# A Nanobody on the Ferredoxin-Type Protein NapF

The surface covered here is a patchwork of short helices and loops. Its helices present glutamates, small alanines and serines, and an arginine. Its loops add aromatic rings, a cysteine and several polar residues. The binder therefore meets greasy spots and acidic spots side by side.

The target is NapF, a ferredoxin-type protein from Alteromonadales, and the sequence shown may be one domain of it. Proteins of this family typically use cysteines to hold iron-sulfur clusters. The binder is a nanobody, which reaches its target through three loops, CDR1 to CDR3.

Structures and binding outcomes alike were computed, not measured. Residues are numbered sequentially along each chain shown.

Target sequence: MVDLARRNFFKAKKLTTAPAIRLPWVLNETTFIAGCTQCGECLTSCPENIIQKGDGGFPEVNFLKGECTFCQACVESCQQPLFAERALASEINAWDLDISIKGDCLAVNDVFCQSCQECCETEAISFKYINSSVPQPQIKLSDCTNCGACVAICPQSSIELTPKKFCG

Starting design: QVKLQESGGGLVQPGGSLRLSCASSVPIRRFPSMGWYRQAPGKQRELVAGITVLRKTEYADSVKGRFTISRDDAKNTVFLQMNSLTTEDTAVYYCNAERYSPRSREDYWGQGTQVTVSS

Here is the predicted structure of the unmutated complex.
Amino acid sequence: MVDLARRNFFKAKKLTTAPAIRLPWVLNETTFIAGCTQCGECLTSCPENIIQKGDGGFPEVNFLKGECTFCQACVESCQQPLFAERALASEINAWDLDISIKGDCLAVNDVFCQSCQECCETEAISFKYINSSVPQPQIKLSDCTNCGACVAICPQSSIELTPKKFCG
Amino acid sequence: QVKLQESGGGLVQPGGSLRLSCASSVPIRRFPSMGWYRQAPGKQRELVAGITVLRKTEYADSVKGRFTISRDDAKNTVFLQMNSLTTEDTAVYYCNAERYSPRSREDYWGQGTQVTVSS
Repeated sequence: MVDLARRNFFKAKKLTTAPAIRLPWVLNETTFIAGCTQCGECLTSCPENIIQKGDGGFPEVNFLKGECTFCQACVESCQQPLFAERALASEINAWDLDISIKGDCLAVNDVFCQSCQECCETEAISFKYINSSVPQPQIKLSDCTNCGACVAICPQSSIELTPKKFCG
Repeated sequence: QVKLQESGGGLVQPGGSLRLSCASSVPIRRFPSMGWYRQAPGKQRELVAGITVLRKTEYADSVKGRFTISRDDAKNTVFLQMNSLTTEDTAVYYCNAERYSPRSREDYWGQGTQVTVSS
């Protein structure tokens, strides 16, 4: 009776989906969409298996699946000029994402948890006594690499990484 | 905390072969590249061979055709097969791994293994 493709079209028109997180060191969204051939080499090359097909068949990162170790396998596999030059990778950020902690965080709800601090290699996440007898998470943004380790490990999935230049 | 341990060096006659191993304390798939360098007495350390996470290789001109770099990700080990050795190959051989964080680059080095080629 009802065409499933037509149903999905109506849902997409409401624009309720979050913007995609592209691969590390991508130049910009416009260049990526214009140049990506959707060949799938980056998906198969990622040792952490965090790259998946997103809307329109374009690659995206899902940090709920794991972290980026910055190994550059995805960059090396790509035949298109979509990335910053590899010589510059150590000089610039891989991503420019906002990081936030949602209200269902265990520590925010006075349940002891420091899993995100324990996995944070740069020590960007710390816990301090502020307004509770349970230490509360704080993030030093300048030390965060947007690697997504804390997203994957969070037992409540309370940590989000989102593109900063989201339309709105 | 990243530790690289070389092995397989020793004394060998000209024309002989050696296989060097470099074992990593962490998964080698996290490094964009690994490689072997060597330093002969009185000379600067030089690149011998490199290999990327996708197994693309490069070699110094002086060793092309004689040396082969390879990696075994399951064993966290990089190898250097050295054939047709000459006295000019005498050096301490060092394993190297590069690790990138955004806006930083780290190099890890092993302690080195001596290779001596003499009659």

In the starting model, CDR1 of the binder set R29 against target P47, R30 against T69, and P32 against C71 and Q72. In CDR2, T52 hydrogen-bonded to target E76, V53 touched A73, L54 covered A73, E76 and S77, and K56 lay along E76. CDR3 did the most. R99 formed a salt bridge with target E121, Y100 met Q72, and P102 sat among F70, N93, A94 and T145. R103 and S104 paired backbone to backbone with the target strand around S90 and I92.

## 1. R103→I

The first design changed R103 in CDR3. Besides its backbone pairing with target S90 and I92, this arginine touched E91 and I92, and its side chain hydrogen-bonded to N93 and to the backbone of S142. The swap to isoleucine is predicted to weaken binding greatly, so the starting design remained the working design. In the model, I103 turned to target T122 and D143, and the backbone pairing at S90 disappeared. Isoleucine's side chain cannot hydrogen-bond, which probably explains much of the loss.

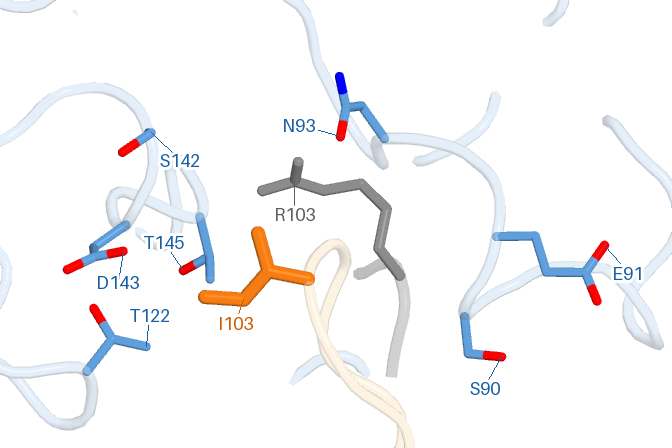
R103→I in close-up, with the old side chain in gray, the new one in orange and target residues, including S90, N93, S142 and D143, in blue. These views use one predicted model apiece and draw its polar contacts as dashes; the text goes by what most predictions agree on, which may be fewer bonds.

## 2. R99→N, Y100→W and R103→N

Three CDR3 swaps came together. R99 held the salt bridge with target E121, Y100 rested on Q72, and R103 carried the hydrogen bonds just described. Predicted binding is far weaker, and the working design stayed as it was. The model gave no reliable placement for this variant, so its new contacts cannot be read. Asparagine carries no charge, so the loss of a partner for E121 may have contributed, but the three effects cannot be separated.

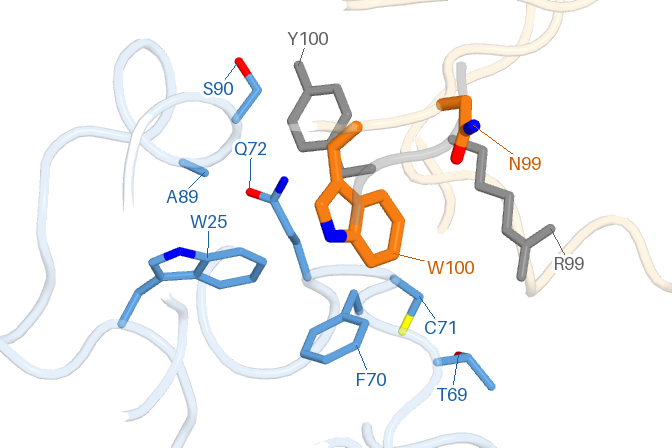
Y100→W and R99→N laid onto the earlier design's pose, near target W25, F70 and Q72.

## 3. R29→Y, F31→L and S101→L

This design altered two CDR1 residues and one in CDR3. R29 lay against target P47, F31 only grazed C71, and S101 made slight contact with S90. Together the swaps are predicted to strengthen binding, and all three were carried into a new working design. Y29 kept its place on target P47 and L31 still only grazed C71, while L101 gained a contact with F70. That greasy contact between leucine and an aromatic ring is a plausible source of the gain, though no design tested it alone.

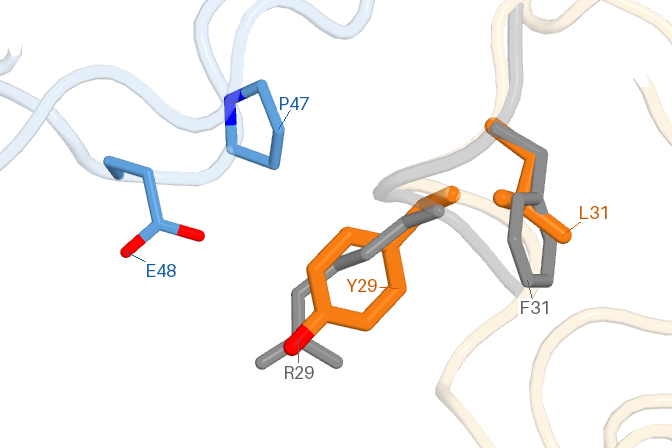
R29→Y and F31→L in close-up, with target P47 and E48.

## 4. R103→Y

R103 was changed again, now in the improved background. There it paired through its backbone with target I92, touched I92 and N93, and used its side chain to hydrogen-bond to N93 and the backbone of S142. With tyrosine, predicted binding is reduced, though less drastically than with isoleucine in the earlier background. The swap was dropped. Y103 paired with the backbone of target S90 and touched E91, I92 and N93, but both side-chain hydrogen bonds were gone. Their absence is the likeliest reason, since isoleucine lacked them too.

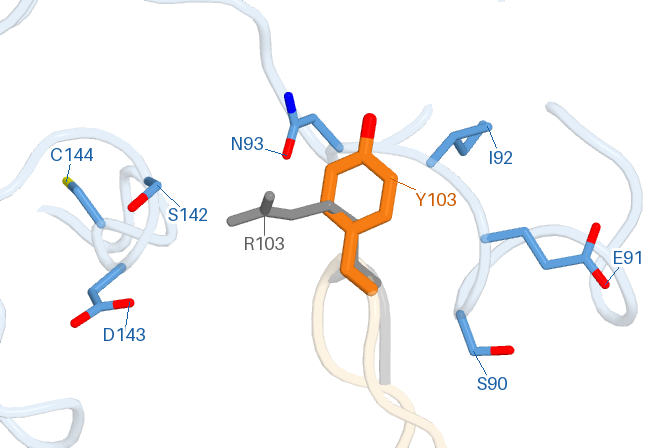
R103→Y in close-up, with target S90, I92, N93 and S142 among the residues drawn.

## 5. P102→I

P102, near the tip of CDR3, sat in a pocket-like cluster of target residues: W25, F70, N93, A94 and T145. Replacing it with isoleucine is predicted to be very harmful, and the working design kept its proline. I102 held on to target T145 but otherwise moved to T122 and D143. Neighboring R103 lost its backbone bond with I92 and its contact with N93, while Y100 picked up W25. Isoleucine is bulkier than proline, so it probably fits this cluster less well.

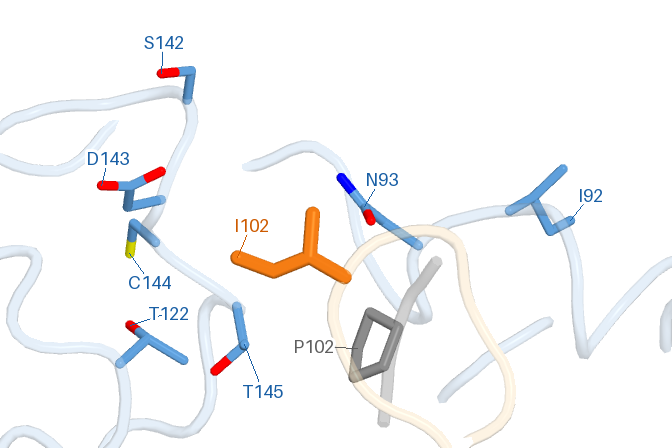
P102→I in close-up, with target N93, T122, D143 and T145 among the residues drawn.

## 6. R30→G, P102→I and R105→M

Here the P102 swap returned with two others. R30 in CDR1 touched target T69, P102 filled the cluster around W25 and F70, and R105 made only slight contact with S90. Predicted binding is much weaker, and none of the swaps was kept. No dependable pose emerged to show new contacts. P102→I had already been damaging alone, so it may account for much of this result; what the other two added is unknown.

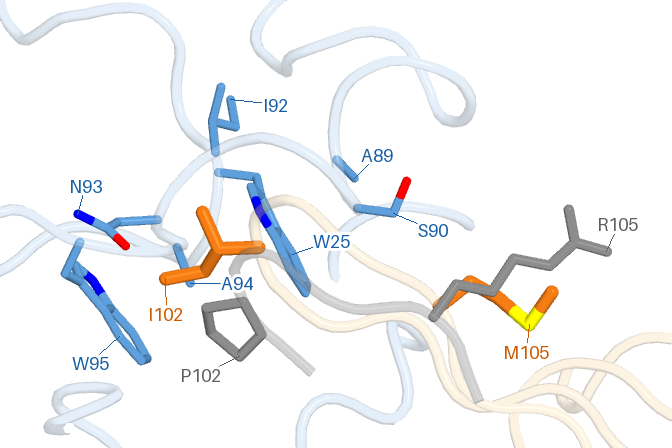
P102→I and R105→M laid onto the earlier design's pose, near target W25, S90, N93 and A94.

## 7. L54→H, R99→N and P102→F

This design touched two loops. In CDR2, L54 covered target A73, E76 and S77, and its backbone hydrogen-bonded to E76. In CDR3, R99 bridged to E121, and P102 occupied its usual cluster. The combination is predicted to weaken binding severely, leaving the working design unchanged. Its pose was too uncertain to interpret. Phenylalanine is larger still than isoleucine, so crowding at position 102 is a reasonable suspicion, but the losses of L54 and R99 are equally open to blame.

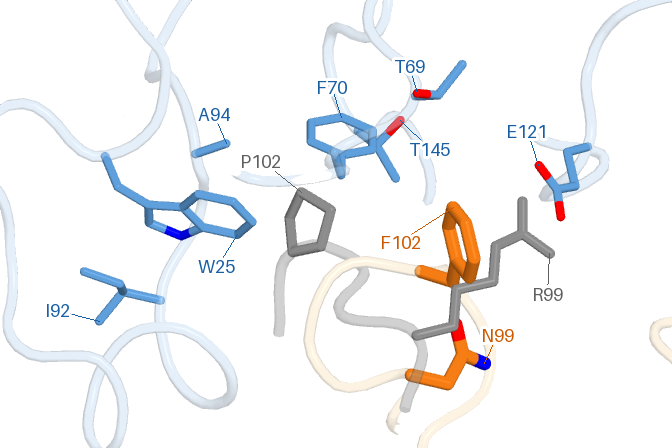
P102→F and R99→N laid onto the earlier design's pose, near target W25, F70, A94 and E121.

## 8. T52→S

T52 in CDR2 both touched target E76 and hydrogen-bonded to it through its side chain. Serine in its place leaves predicted binding essentially unchanged, and the working design kept its threonine. S52 retained the hydrogen bond to E76 but lost the closer packing. Serine keeps threonine's hydroxyl and drops only a methyl group, which suggests that the hydroxyl is the part that matters here, if either does.

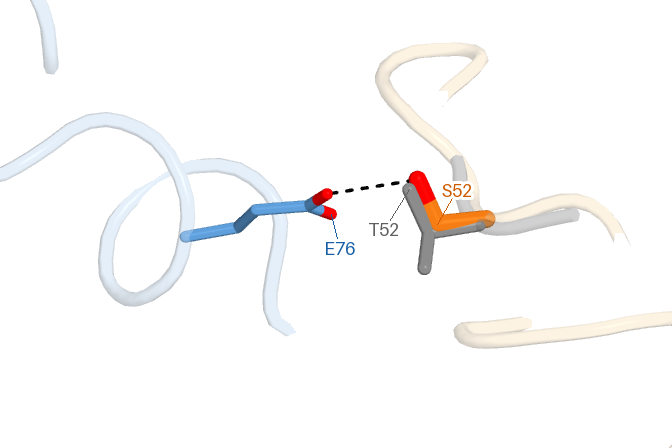
T52→S in close-up, with target E76.

## 9. R30→F

R30 in CDR1 lay against target T69. Exchanging it for phenylalanine is predicted to be strongly harmful, so arginine stayed. F30 still touched T69, yet the surroundings changed: P32 lost its contact with target Q72, and L54 lost its backbone hydrogen bond to E76. The swap removed a positive charge from a binder loop facing a target surface with several glutamates, and that is a likely part of the cost.

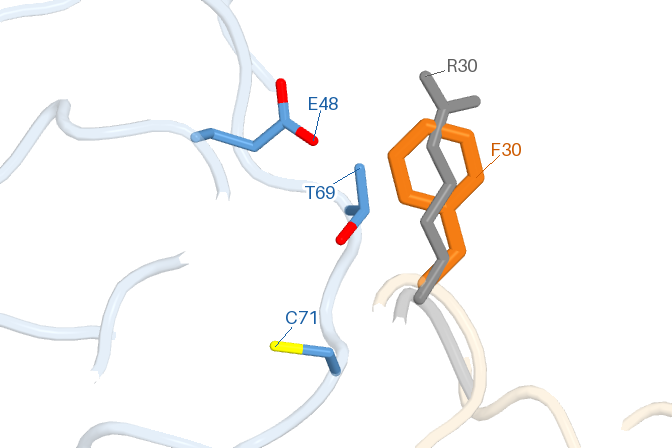
R30→F in close-up, with target E48, T69 and C71.

## 10. L54→W, E98→L and L101→I

L54 covered target A73, E76 and S77. E98 in CDR3 came only slightly near R86, and L101 rested on F70. With all three replaced, predicted binding is drastically reduced, and the working design went forward untouched. The variant's contacts could not be modelled with confidence. Tryptophan is much bulkier than leucine and may not fit beside the small A73 and S77, but the design does not isolate that effect.

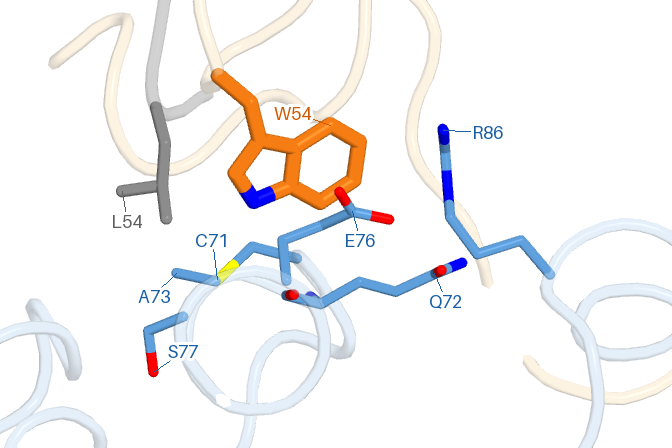
L54→W in close-up, with target A73, E76, S77 and R86 among the residues drawn.

## 11. P32→R, P102→L and R103→P

Two prolines were removed and one was introduced. P32 in CDR1 touched target C71 and Q72, P102 sat among W25, F70, N93, A94 and T145, and R103 supplied backbone and side-chain hydrogen bonds. The outcome is predicted to be far weaker binding, and every swap was set aside. There was no trustworthy pose to examine. Proline has no backbone NH and no polar side chain, so P103 could not replace arginine's side-chain bonds, one probable contributor among three changes.

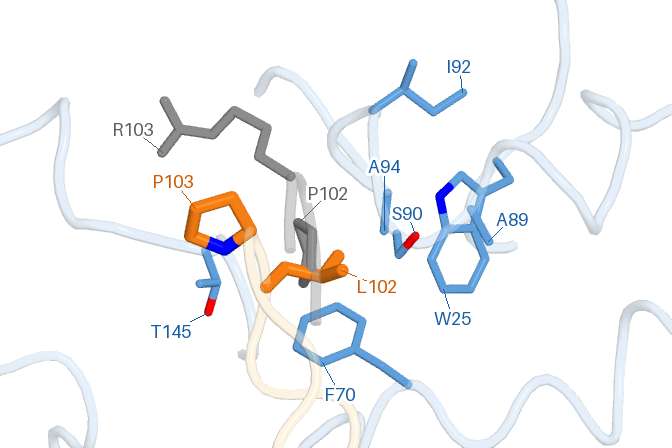
P102→L and R103→P in close-up, with target W25, F70, I92 and A94 among the residues drawn.

## 12. R30→H, L54→G and K56→Q

R30 touched target T69, L54 covered A73, E76 and S77, and K56 made only marginal contact with E76 in the working design. This trio is predicted to weaken binding, though not as badly as many others, and it was not adopted. H30 kept T69 and gained a hydrogen bond to target E48, and Q56 settled against E76. G54 kept only its backbone hydrogen bond to E76, and P32 lost Q72. Glycine has no side chain to cover A73 and S77, which may outweigh the new polar contacts.

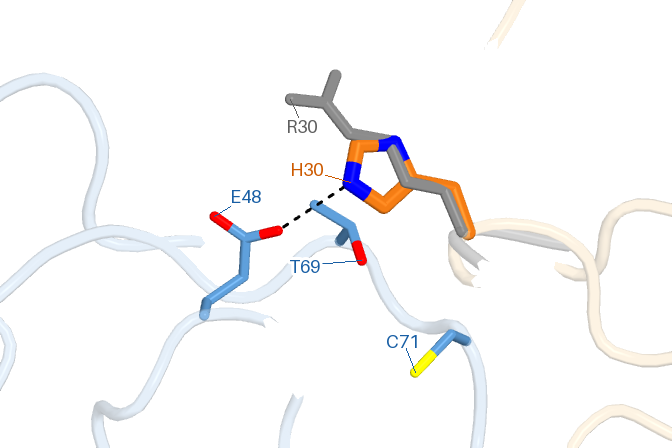
R30→H in close-up, with target E48, T69 and C71.

## 13. S33→M

S33 in CDR1 hydrogen-bonded to target R86. Methionine cannot replace that bond in the same way, yet the swap is predicted to be harmless, with binding about the same. The working design retained serine. M33 had no lasting contact with the target. The bond to R86 therefore seems to add little, at least in this background.

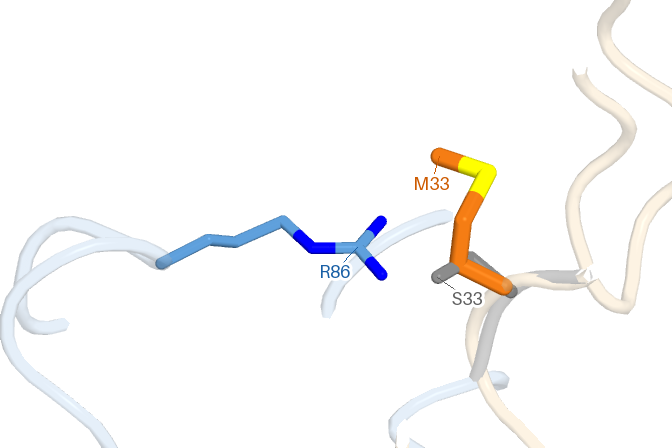
S33→M in close-up, with target R86.

## 14. V53→L

V53 in CDR2 touched target A73. Leucine, one carbon longer, is predicted to weaken binding greatly, and valine was kept. L53 still touched A73 and reached C71 as well, but P32 lost its contact with Q72 and L54 its backbone hydrogen bond to E76. The added length probably disturbed those neighbors, so a gained contact did not mean a gain overall.

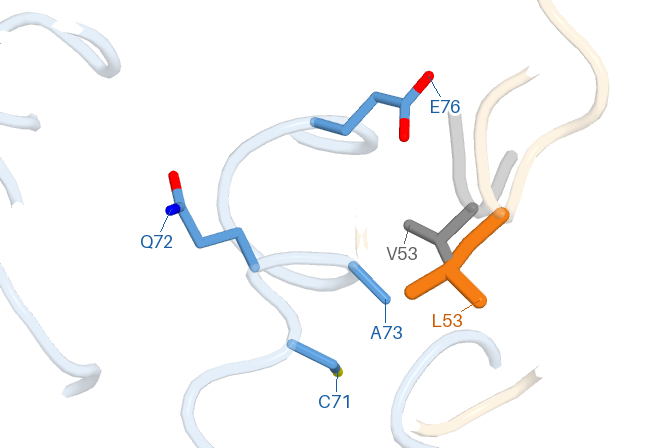
V53→L in close-up, with target C71, Q72, A73 and E76.

## 15. L54→D

This design changed L54 alone, the residue covering target A73, E76 and S77 and bonding to E76 through its backbone. Aspartate there is predicted to be severely harmful, and the working design kept leucine. The model offered no confident view of the new contacts. Aspartate would place a negative charge near the negative E76 and give up leucine's greasy surface, so repulsion is a natural explanation.

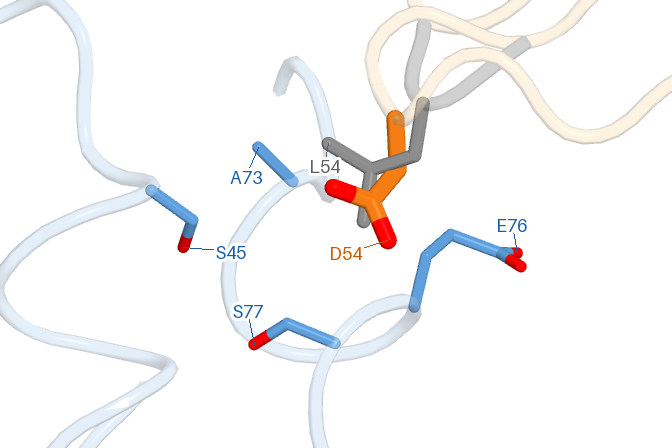
L54→D in close-up, with target S45, A73, E76 and S77.

## 16. R30→T, E98→W and R105→T

R30 touched target T69, while E98 and R105 had only slight contact with R86 and S90. Changing all three gives much weaker predicted binding, and the working design was left alone. The pose was again unreliable. Two positive charges were lost from the binder, which may have hurt on a surface rich in glutamate, but the swaps cannot be ranked against each other.

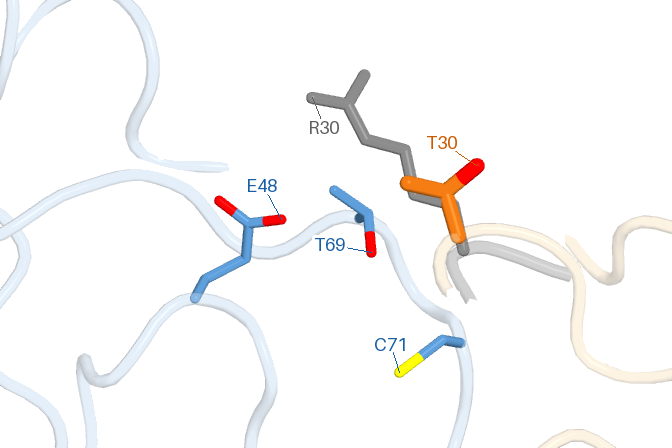
R30→T in close-up, with target E48, T69 and C71.

## 17. L31→I

L31 in CDR1, itself introduced earlier, only grazed target C71. Isoleucine has the same atoms in a different branching. Predicted binding is stronger with it, and I31 entered the working design. It still only grazed C71; the visible change lay elsewhere, where the side chain of R103 gained a hydrogen bond to the backbone of target E91. The contacts do not show how position 31 would cause this, so the reason stays open.

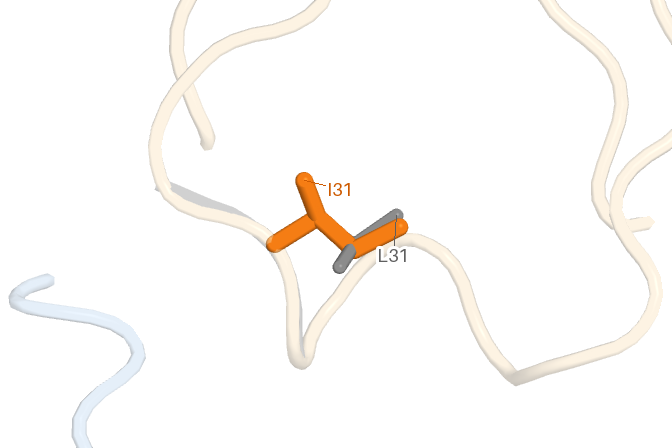
L31→I in close-up, where no target residue lies close enough to be drawn.

## 18. L54→Y, R99→K and Y100→H

L54 covered target A73, E76 and S77, R99 bridged to E121, and Y100 lightly brushed several residues, including W25, F70 and Q72. With these three swaps, predicted binding is much reduced, and the working design stood. Y54 touched S45, E76 and S77 but lost A73 and the backbone bond to E76. K99 made no stable contact, H100 only brushed the target, and P32 lost Q72. R30 gained a salt bridge with E48. Losing the bridge to E121 probably hurt, although lysine is also positive; the effect cannot be isolated.

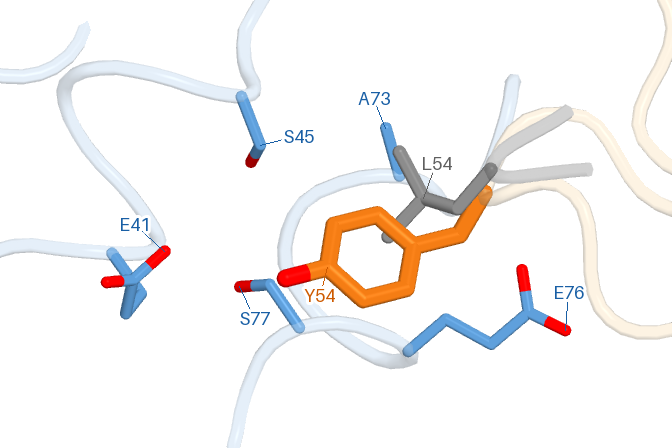
L54→Y in close-up, with target S45, A73, E76 and S77 among the residues drawn.

## The final design

The best design overall is the one reached with L31→I. It differs from the start at three positions, R29→Y, F31→I and S101→L, and its predicted binding is stronger than the starting design's.

Final design: QVKLQESGGGLVQPGGSLRLSCASSVPIYRIPSMGWYRQAPGKQRELVAGITVLRKTEYADSVKGRFTISRDDAKNTVFLQMNSLTTEDTAVYYCNAERYLPRSREDYWGQGTQVTVSS

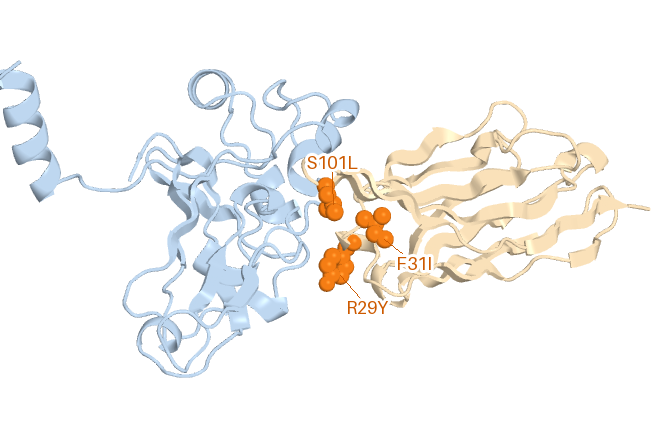
The whole final complex, with the target in pale blue, the binder in pale orange, and the side chains that differ from the start as orange spheres.

## What this target wants from a binder

The predictions favor a CDR3 anchored by P102 and R103. Position 102 wants the compact proline among target W25, F70, N93, A94 and T145: isoleucine was very harmful alone, and designs with phenylalanine or leucine there also failed. Position 103 wants an arginine whose side chain can hydrogen-bond to N93 and nearby backbone. Isoleucine and tyrosine each reduced predicted binding, and asparagine and proline appeared only in weaker combinations.

In CDR2, position 54 favors leucine against A73, E76 and S77. Aspartate was severely harmful alone, so a negative charge beside E76 is best avoided. Histidine, tryptophan, glycine and tyrosine all came in weaker designs, but always with other swaps. V53 should not grow to leucine. Position 52 accepts threonine or serine, both of which offer E76 a hydroxyl.

In CDR1, R30 is worth keeping: phenylalanine was strongly harmful alone, and glycine, histidine and threonine fared poorly in company. Position 33 is tolerant. Position 31 favors isoleucine over leucine, for reasons the contacts do not reveal. Y29 and L101 arrived in a helpful group, so their separate worth is unproven, although L101 against F70 makes chemical sense.

R99 probably matters for its salt bridge with E121, since every design that replaced it weakened, but none changed it alone. The same caution covers P32, E98, Y100 and R105. More broadly, a new contact was no guarantee of stronger predicted binding when it disturbed the contacts around it.